The starting design was a nanobody (VHH) directed at a PAAR domain-containing protein from Pseudomonadota, and it sat on the target through all three CDRs and a framework tryptophan. All structures and binding effects here were computational predictions, with no experimental measurements behind them.

The target sequence: MATRYYITLGASTTAGGTVTSASSLLALDGVKVALEGDQVSCPVCGTTGIIGLDGPRLPARHDGRQYALDGDLCLCRCDPPPRLVAVQHLCGQ

The starting nanobody: QVQLVESGGGLVQAGGSLRLSCAASGFTFRIISMHWYRQAPGKEREWVAAIITRNGSTHYADSVKGRFTISRDNAKNTVYLQMNSLKPEDTAVYYCNVITEPGTYRYEHYWGQGTQVTVSS

The predicted pose of the binder on its target:
Amino acid sequence: MATRYYITLGASTTAGGTVTSASSLLALDGVKVALEGDQVSCPVCGTTGIIGLDGPRLPARHDGRQYALDGDLCLCRCDPPPRLVAVQHLCGQ
Amino acid sequence: QVQLVESGGGLVQAGGSLRLSCAASGFTFRIISMHWYRQAPGKEREWVAAIITRNGSTHYADSVKGRFTISRDNAKNTVYLQMNSLKPEDTAVYYCNVITEPGTYRYEHYWGQGTQVTVSS
């Protein structure tokens, strides 16, 4: 199984969006890892979306929410939803 | 070897125009989207414009809408940013960004080195 890297605060989407919140306690080089339900801006549709999960992952959780990974969804008004793009390749699942 | 080479930056007076180019080479994976970002000194990098490969749609930040046009030459794998009615607040280093999908649930960024745009008042 190829590694799926963690999404951190400030990561972008395939539509130029940005992860604007990160609610976990895990940090990579001082940058927090995001969870499902964290906020993502989307400039294409002009809305703030949330992180939706897609694809296989390990069952790790923080406060009942799973960690956001490369290729997860920006659930904004775009159809299809943009995908999150990891900016670090040190840590993942 | 993947390369993104920006060109076309320079010094221009307010109200003027510039055309930026980003030549993309060495890509073996599907390109999903191509973007322009900019970063002014002391500020966070700002998304400016995008072109989506699948359907060719173009999108712009509100601050540049109506003044900037992104376009792509598919035969040359080159993306352009036509910048008209330039303002001093457009002064920044402009970066080309390409996003690829090398695998399922795998996305990757590629960034150019940037080209300086300076708009004098």

Numbering ran sequentially along each chain, following no antibody scheme. CDR1 gathered around target Thr14, framework Trp47 lay against target Gly16 and Pro43, and CDR2 touched target Val44. CDR3 stretched from the target's Asp54–Pro56 loop to its Val85 and Ser12. Each mutant was built from, and compared with, the best design so far, called the working design.

We began with Thr53→Val + Thr104→Arg, in CDR2 and CDR3, where neither threonine had a steady hold on the target. The takeaway was that predicted binding improved, and this became the working design. The new side chains made no steady contact either, so any benefit was presumably indirect.

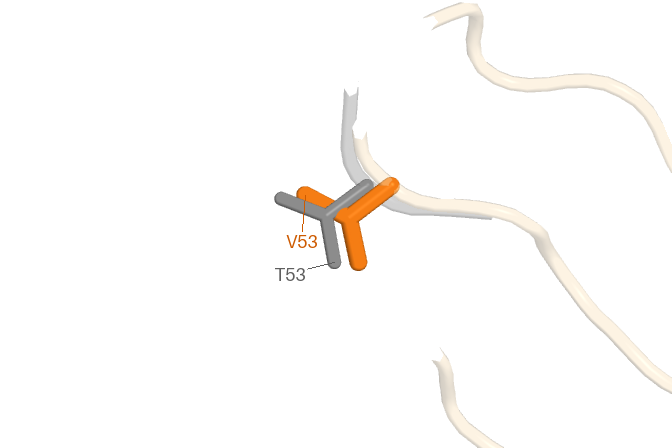
Thr53→Val, with no target residue near enough to draw; close-ups show old side chains in gray, new ones in orange and target residues in blue. Only one of the repeated predictions is pictured each time, with dashes for its possible hydrogen bonds; the discussion ignores those that don't recur across predictions.

Asn55→Asp + Arg106→Gly changed a CDR2 residue with no lasting contact and a CDR3 arginine resting on target Tyr5. The mutant was predicted to bind far less strongly and could not be placed confidently. Glycine may have sacrificed that packing and loosened the loop.

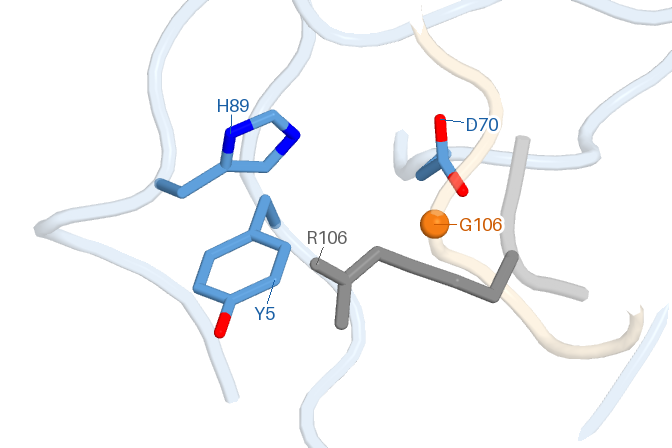
Arg106→Gly, with target Tyr5, Asp70 and His89.

Ile99→Val + Tyr107→Leu altered CDR3 residues that both touched target Thr14 and Val85. Tyr107 also met target Gly71 and Arg83, and its backbone hydrogen-bonded to target Asp70. The result was a large predicted affinity loss, with no reliable pose. Shrinking both together may have left their shared patch underfilled.

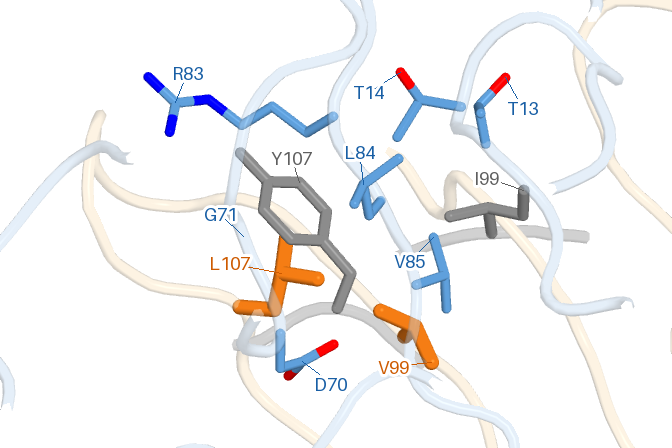
Ile99→Val + Tyr107→Leu, with target Thr14, Arg83 and Val85.

Tyr107→Trp + His109→Ser changed the same tyrosine and a CDR3 histidine that hydrogen-bonded to target Ser12 and touched target Val85. Against the working design, it ranked far lower for predicted binding. No convincing complex emerged, and either the bulkier ring or the shorter serine could have been responsible.

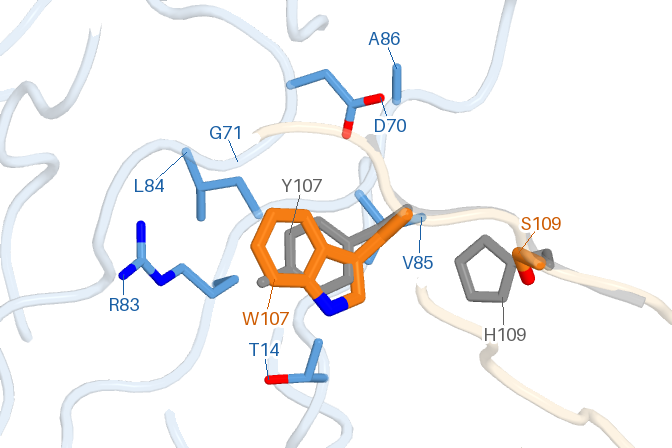
Tyr107→Trp + His109→Ser, with target Thr14, Arg83 and Val85.

Ile99→Val + Tyr107→Phe returned to the pair over target Thr14 and Val85. These substitutions left predicted binding about as it was and were not kept. Val99 no longer reached target Val85, but Phe107 preserved all the tyrosine's contacts, suggesting the hydroxyl was dispensable.

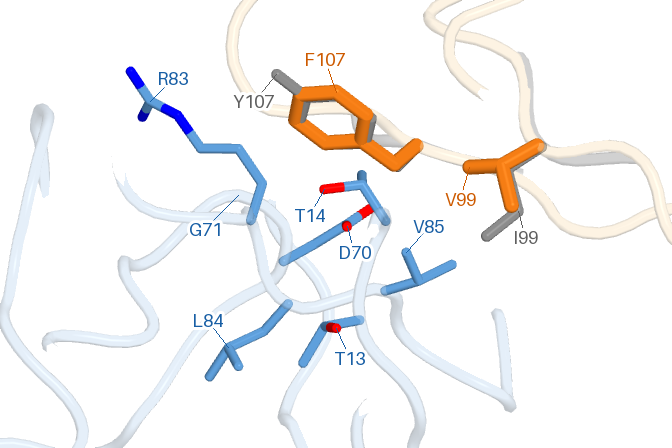
Ile99→Val + Tyr107→Phe, with target Thr14, Gly71 and Val85.

In Ile32→Tyr + Tyr105→Gly, the CDR1 isoleucine had touched target Thr14. The CDR3 tyrosine had covered target Arg4, Asp54, Gly55 and Pro56, with a hydrogen bond to that aspartate. The modelled mutant engaged the target far less strongly and had no trustworthy pose. Losing the broad ring was a plausible cause, as was crowding at binder position 32.

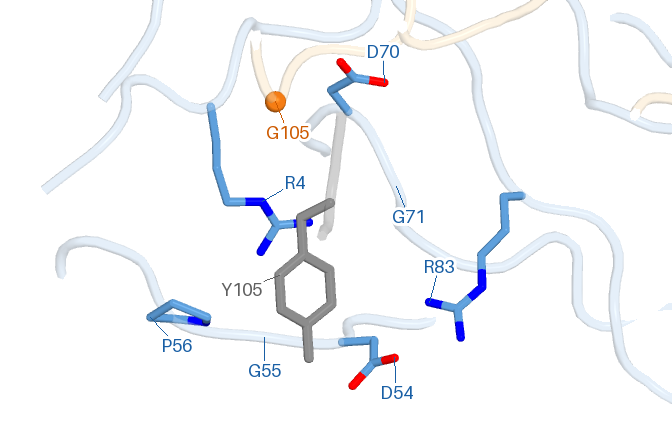
Tyr105→Gly, laid onto the earlier design's pose, with target Arg4, Asp54 and Pro56.

His35→Asn replaced a CDR1 residue that hydrogen-bonded to the backbone of target Thr14 and leaned on target Ala15. Here predicted binding deteriorated sharply. Asparagine kept no steady contact, and the binder also lost its Ser33 and Tyr105 hydrogen bonds and Arg54's packing against target Pro80. The histidine apparently helped seat the whole interface.

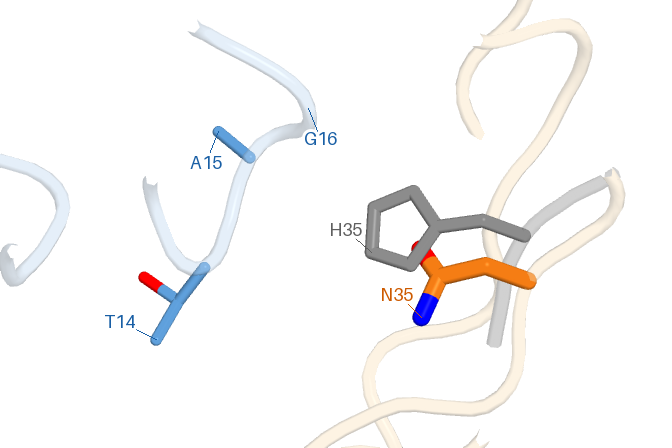
His35→Asn, with target Thr14, Ala15 and Gly16.

Tyr105→Trp + Tyr107→Leu changed the rings on the target's Asp54 loop and its Thr14–Val85 patch. The mutant was predicted to bind about as strongly as the working design, which stayed in place. Trp105 reproduced the tyrosine's contacts, while Leu107 gave up target Thr14 and Gly71. A new salt bridge from binder Glu101 to target Arg83, or the intact Ile99, may explain why leucine was tolerated this time.

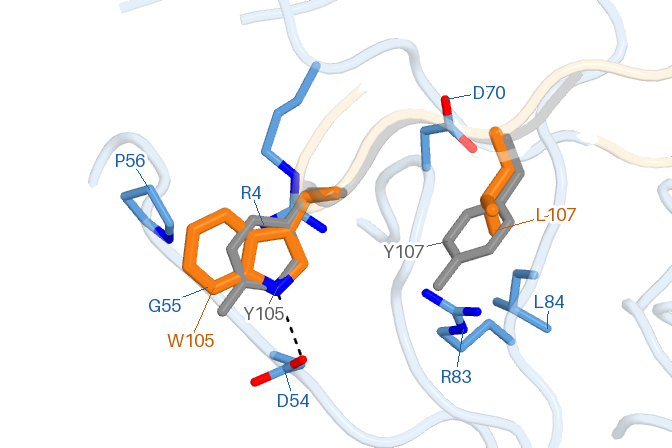
Tyr105→Trp + Tyr107→Leu, with target Asp54, Pro56 and Arg83.

Ser57→Thr + His109→Lys paired a CDR2 residue lacking steady contact with the histidine at target Ser12 and Val85. It gave a large predicted loss in affinity. Thr57 stayed uninvolved, and Lys109 still bonded to target Ser12 but left Val85. Positive charge may have been unwelcome, though the contacts did not settle the cause.

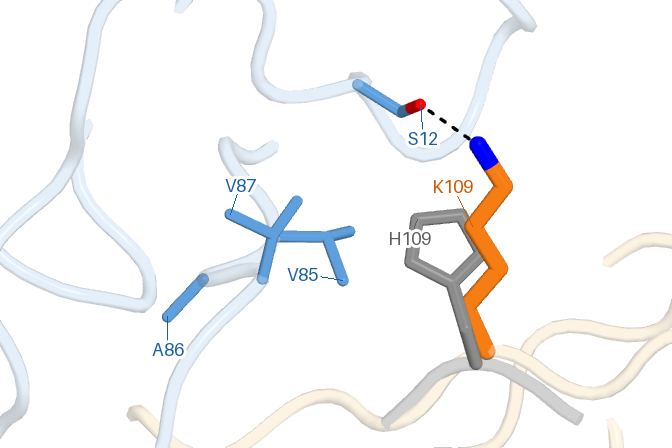
His109→Lys, with target Ser12, Val85 and Val87.

Ser33→Arg + Tyr105→Glu replaced a serine bonded to the backbone of target Thr14 and the ring on the target's Asp54 loop. It ranked far below the working design in predicted binding, without a dependable pose. Arginine may have been too large, or glutamate repelled by the target aspartate.

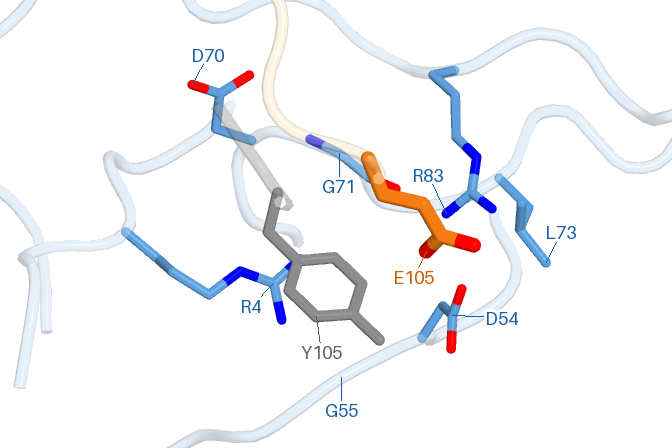
Tyr105→Glu, laid onto the earlier design's pose, with target Arg4, Asp54 and Gly55.

Tyr105→Gln + Arg106→Ile changed the neighbors covering target Arg4, Tyr5 and the Asp54 loop. The pair greatly weakened predicted binding and left the pose uncertain. Glutamine could hydrogen-bond, but probably could not stand in for a flat ring.

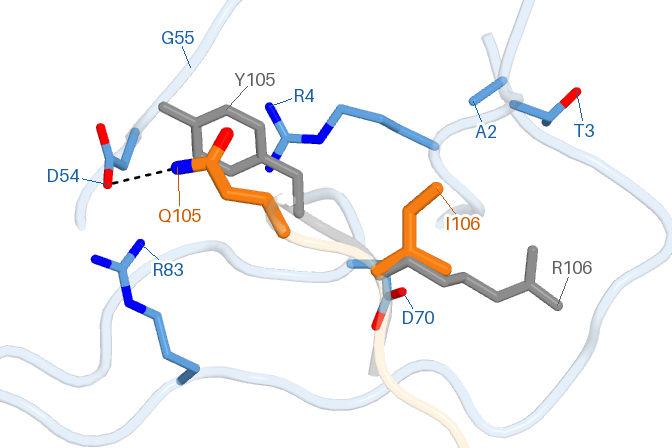
Tyr105→Gln + Arg106→Ile, with target Arg4, Asp54 and Asp70.

Tyr105→Leu + Arg106→Gln tried different chemistry over the same target surface. This mutant was predicted to engage the target far more weakly, again without a confident placement. Hydrophobicity alone may not have sufficed at binder position 105, although the arginine had gone too.

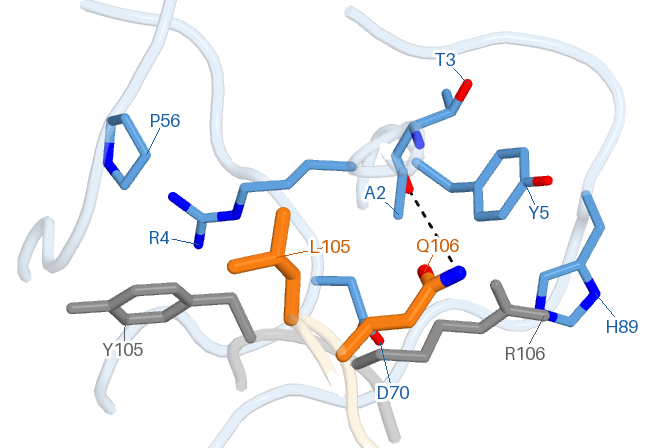
Tyr105→Leu + Arg106→Gln, with target Arg4, Tyr5 and Pro56.

Ile32→Tyr + Tyr105→Asp revisited the residues touching target Thr14 and the Asp54 loop. Predicted binding deteriorated badly, and no pose could be trusted. A short acid seemed a poor match for the target aspartate, but Tyr32 remained a suspect too.

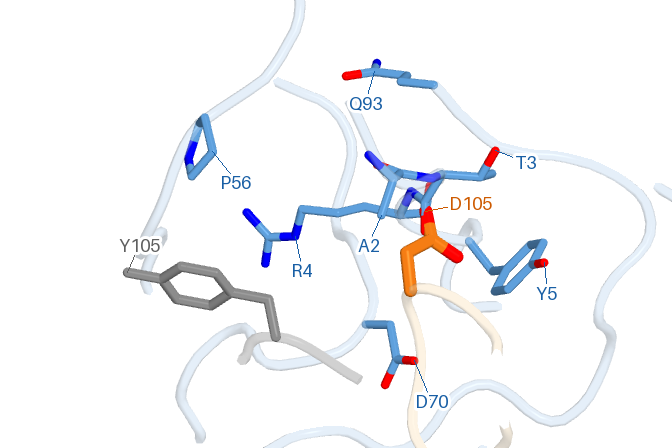
Tyr105→Asp, laid onto the earlier design's pose, with target Arg4, Pro56 and Asp70.

Arg54→Gly + Ile99→Thr altered the CDR2 contact with target Pro80 and the CDR3 contact with target Thr14 and Val85. The mutant was expected to bind far less strongly. Gly54 made no steady contact and Thr99 kept only target Thr14, although binder His109 gained packing on target Ser12. Reduced nonpolar contact at either site could have been the cost.

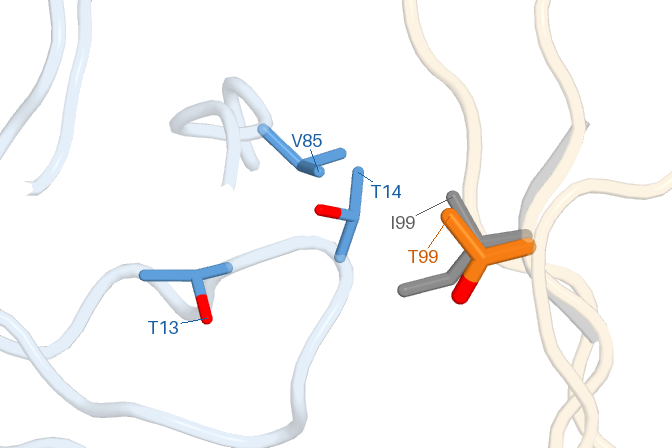
Ile99→Thr, with target Thr13, Thr14 and Val85.

Arg106→Thr changed only the residue lying against target Tyr5. The prediction was a large affinity loss. Threonine merely grazed target Thr3 and Asp70, and binder Tyr105 lost its hydrogen bond. Arginine's reach evidently mattered, which may also have contributed to the earlier losses involving this position.

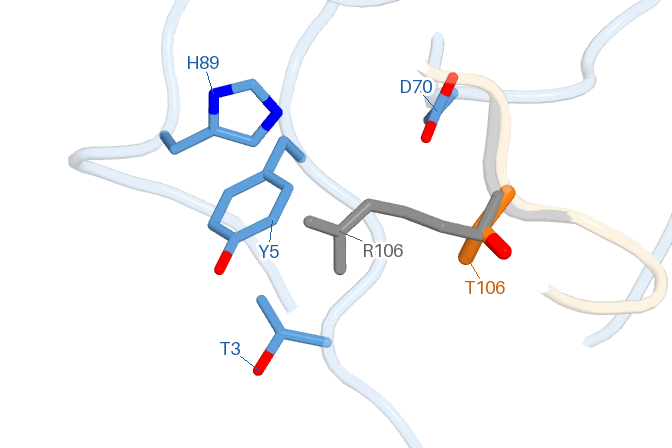
Arg106→Thr, with target Thr3, Tyr5 and Asp70.

His59→Lys + Ile99→Tyr replaced the CDR2 residue on target Val44 and the isoleucine on target Thr14 and Val85. It ranked lower than the working design for predicted binding. Lys59 kept its contact, and Tyr99 added target Ser12 and Thr13, bonding to the latter's backbone. However, binder His109 left target Val85 and binder Tyr105 lost its hydrogen bond, so the larger ring may have disturbed its neighbors.

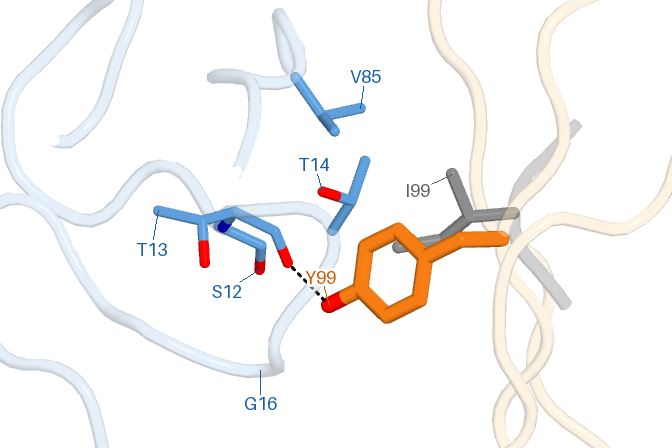
Ile99→Tyr, with target Ser12, Thr13, Thr14 and Val85.

Ile32→Val + Pro102→Val changed the CDR1 residue on target Thr14 and a CDR3 proline with no stable contact. The pair strengthened predicted binding and was carried into the working design. Val32 still touched the threonine, Val102 made no steady contact, and binder Tyr105 lost its bond to target Asp54. The contacts did not explain the gain, but that bond appeared nonessential.

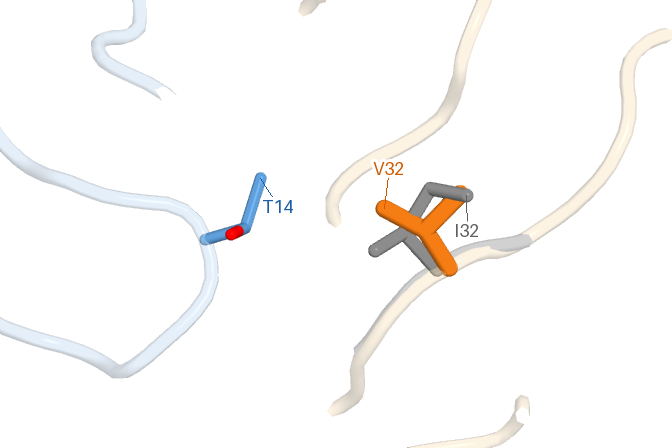
Ile32→Val, with target Thr14.

Val32→Ser + Tyr105→Trp again changed the residues on target Thr14 and the Asp54 loop. The modelled mutant engaged the target far less strongly. Trp105 added target Gly71 and restored the bond to Asp54, while Ser32 scarcely reached target Thr14. Since tryptophan had been tolerated before, serine was the likelier cause.

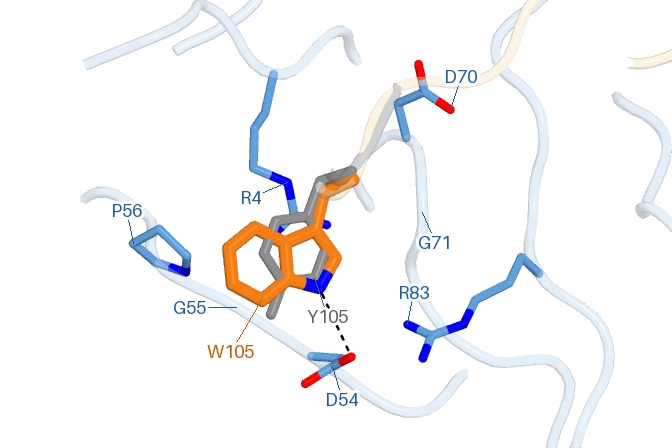
Tyr105→Trp, with target Arg4, Asp54, Pro56 and Gly71.

His109→Glu replaced the histidine that bonded to target Ser12 and touched target Val85. The takeaway was improved predicted binding, and the substitution was kept. Glutamate held the hydrogen bond without the valine contact. Lysine had done likewise in a much poorer mutant, so negative charge may have suited this site, though no salt bridge appeared.

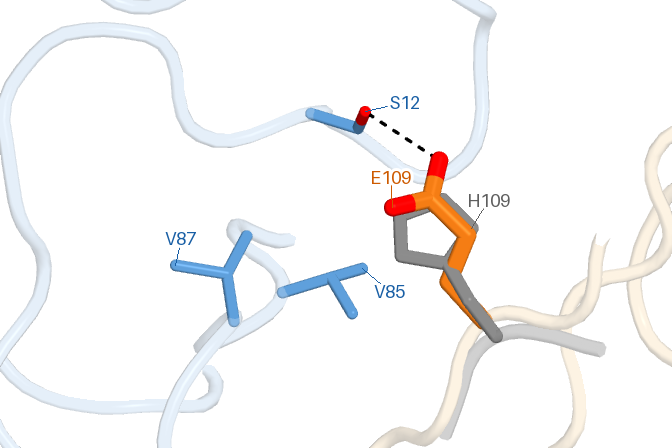
His109→Glu, with target Ser12, Val85 and Val87.

That mutant was the best overall, carrying Ile32→Val + Thr53→Val + Pro102→Val + Thr104→Arg + His109→Glu. It ranked far above the start in predicted binding, with a confidently modelled interface.

Its sequence: QVQLVESGGGLVQAGGSLRLSCAASGFTFRIVSMHWYRQAPGKEREWVAAIIVRNGSTHYADSVKGRFTISRDNAKNTVYLQMNSLKPEDTAVYYCNVITEVGRYRYEEYWGQGTQVTVSS

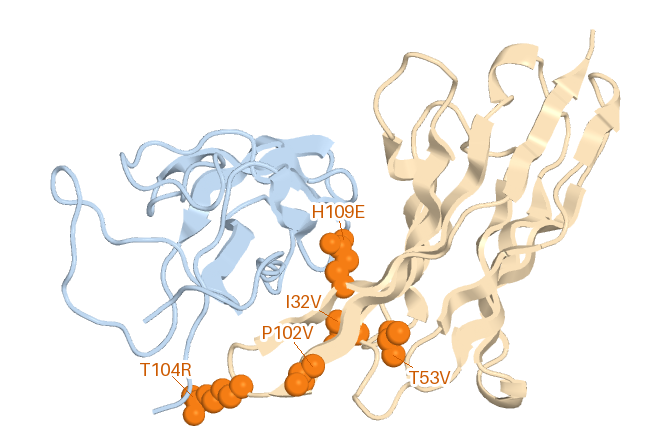
The final complex, with the target in pale blue, the binder in pale orange and the side chains that differ from the start as orange spheres.

So what did this target want? The predictions favored a binder that surrounded target Thr14, with Ser33 and His35 bonding to its backbone and compact nonpolar side chains, Val32 and Ile99, against it. In CDR3 they favored an aromatic ring at 105 over the target's Asp54 loop, arginine at 106 against target Tyr5, tyrosine or phenylalanine at 107, and glutamate at 109 for target Ser12. Binder Trp47, Arg54 and His59 completed the interface, though none was tested alone.

The predictions argued most directly against His35→Asn and Arg106→Thr. With less certainty, because the substitutions came in pairs, they disfavored nonaromatic residues at binder position 105, serine or tyrosine at 32, arginine at 33, lysine at 109, and shrinking 99 and 107 together. Overall, they favored preserving the central contacts over simply adding more.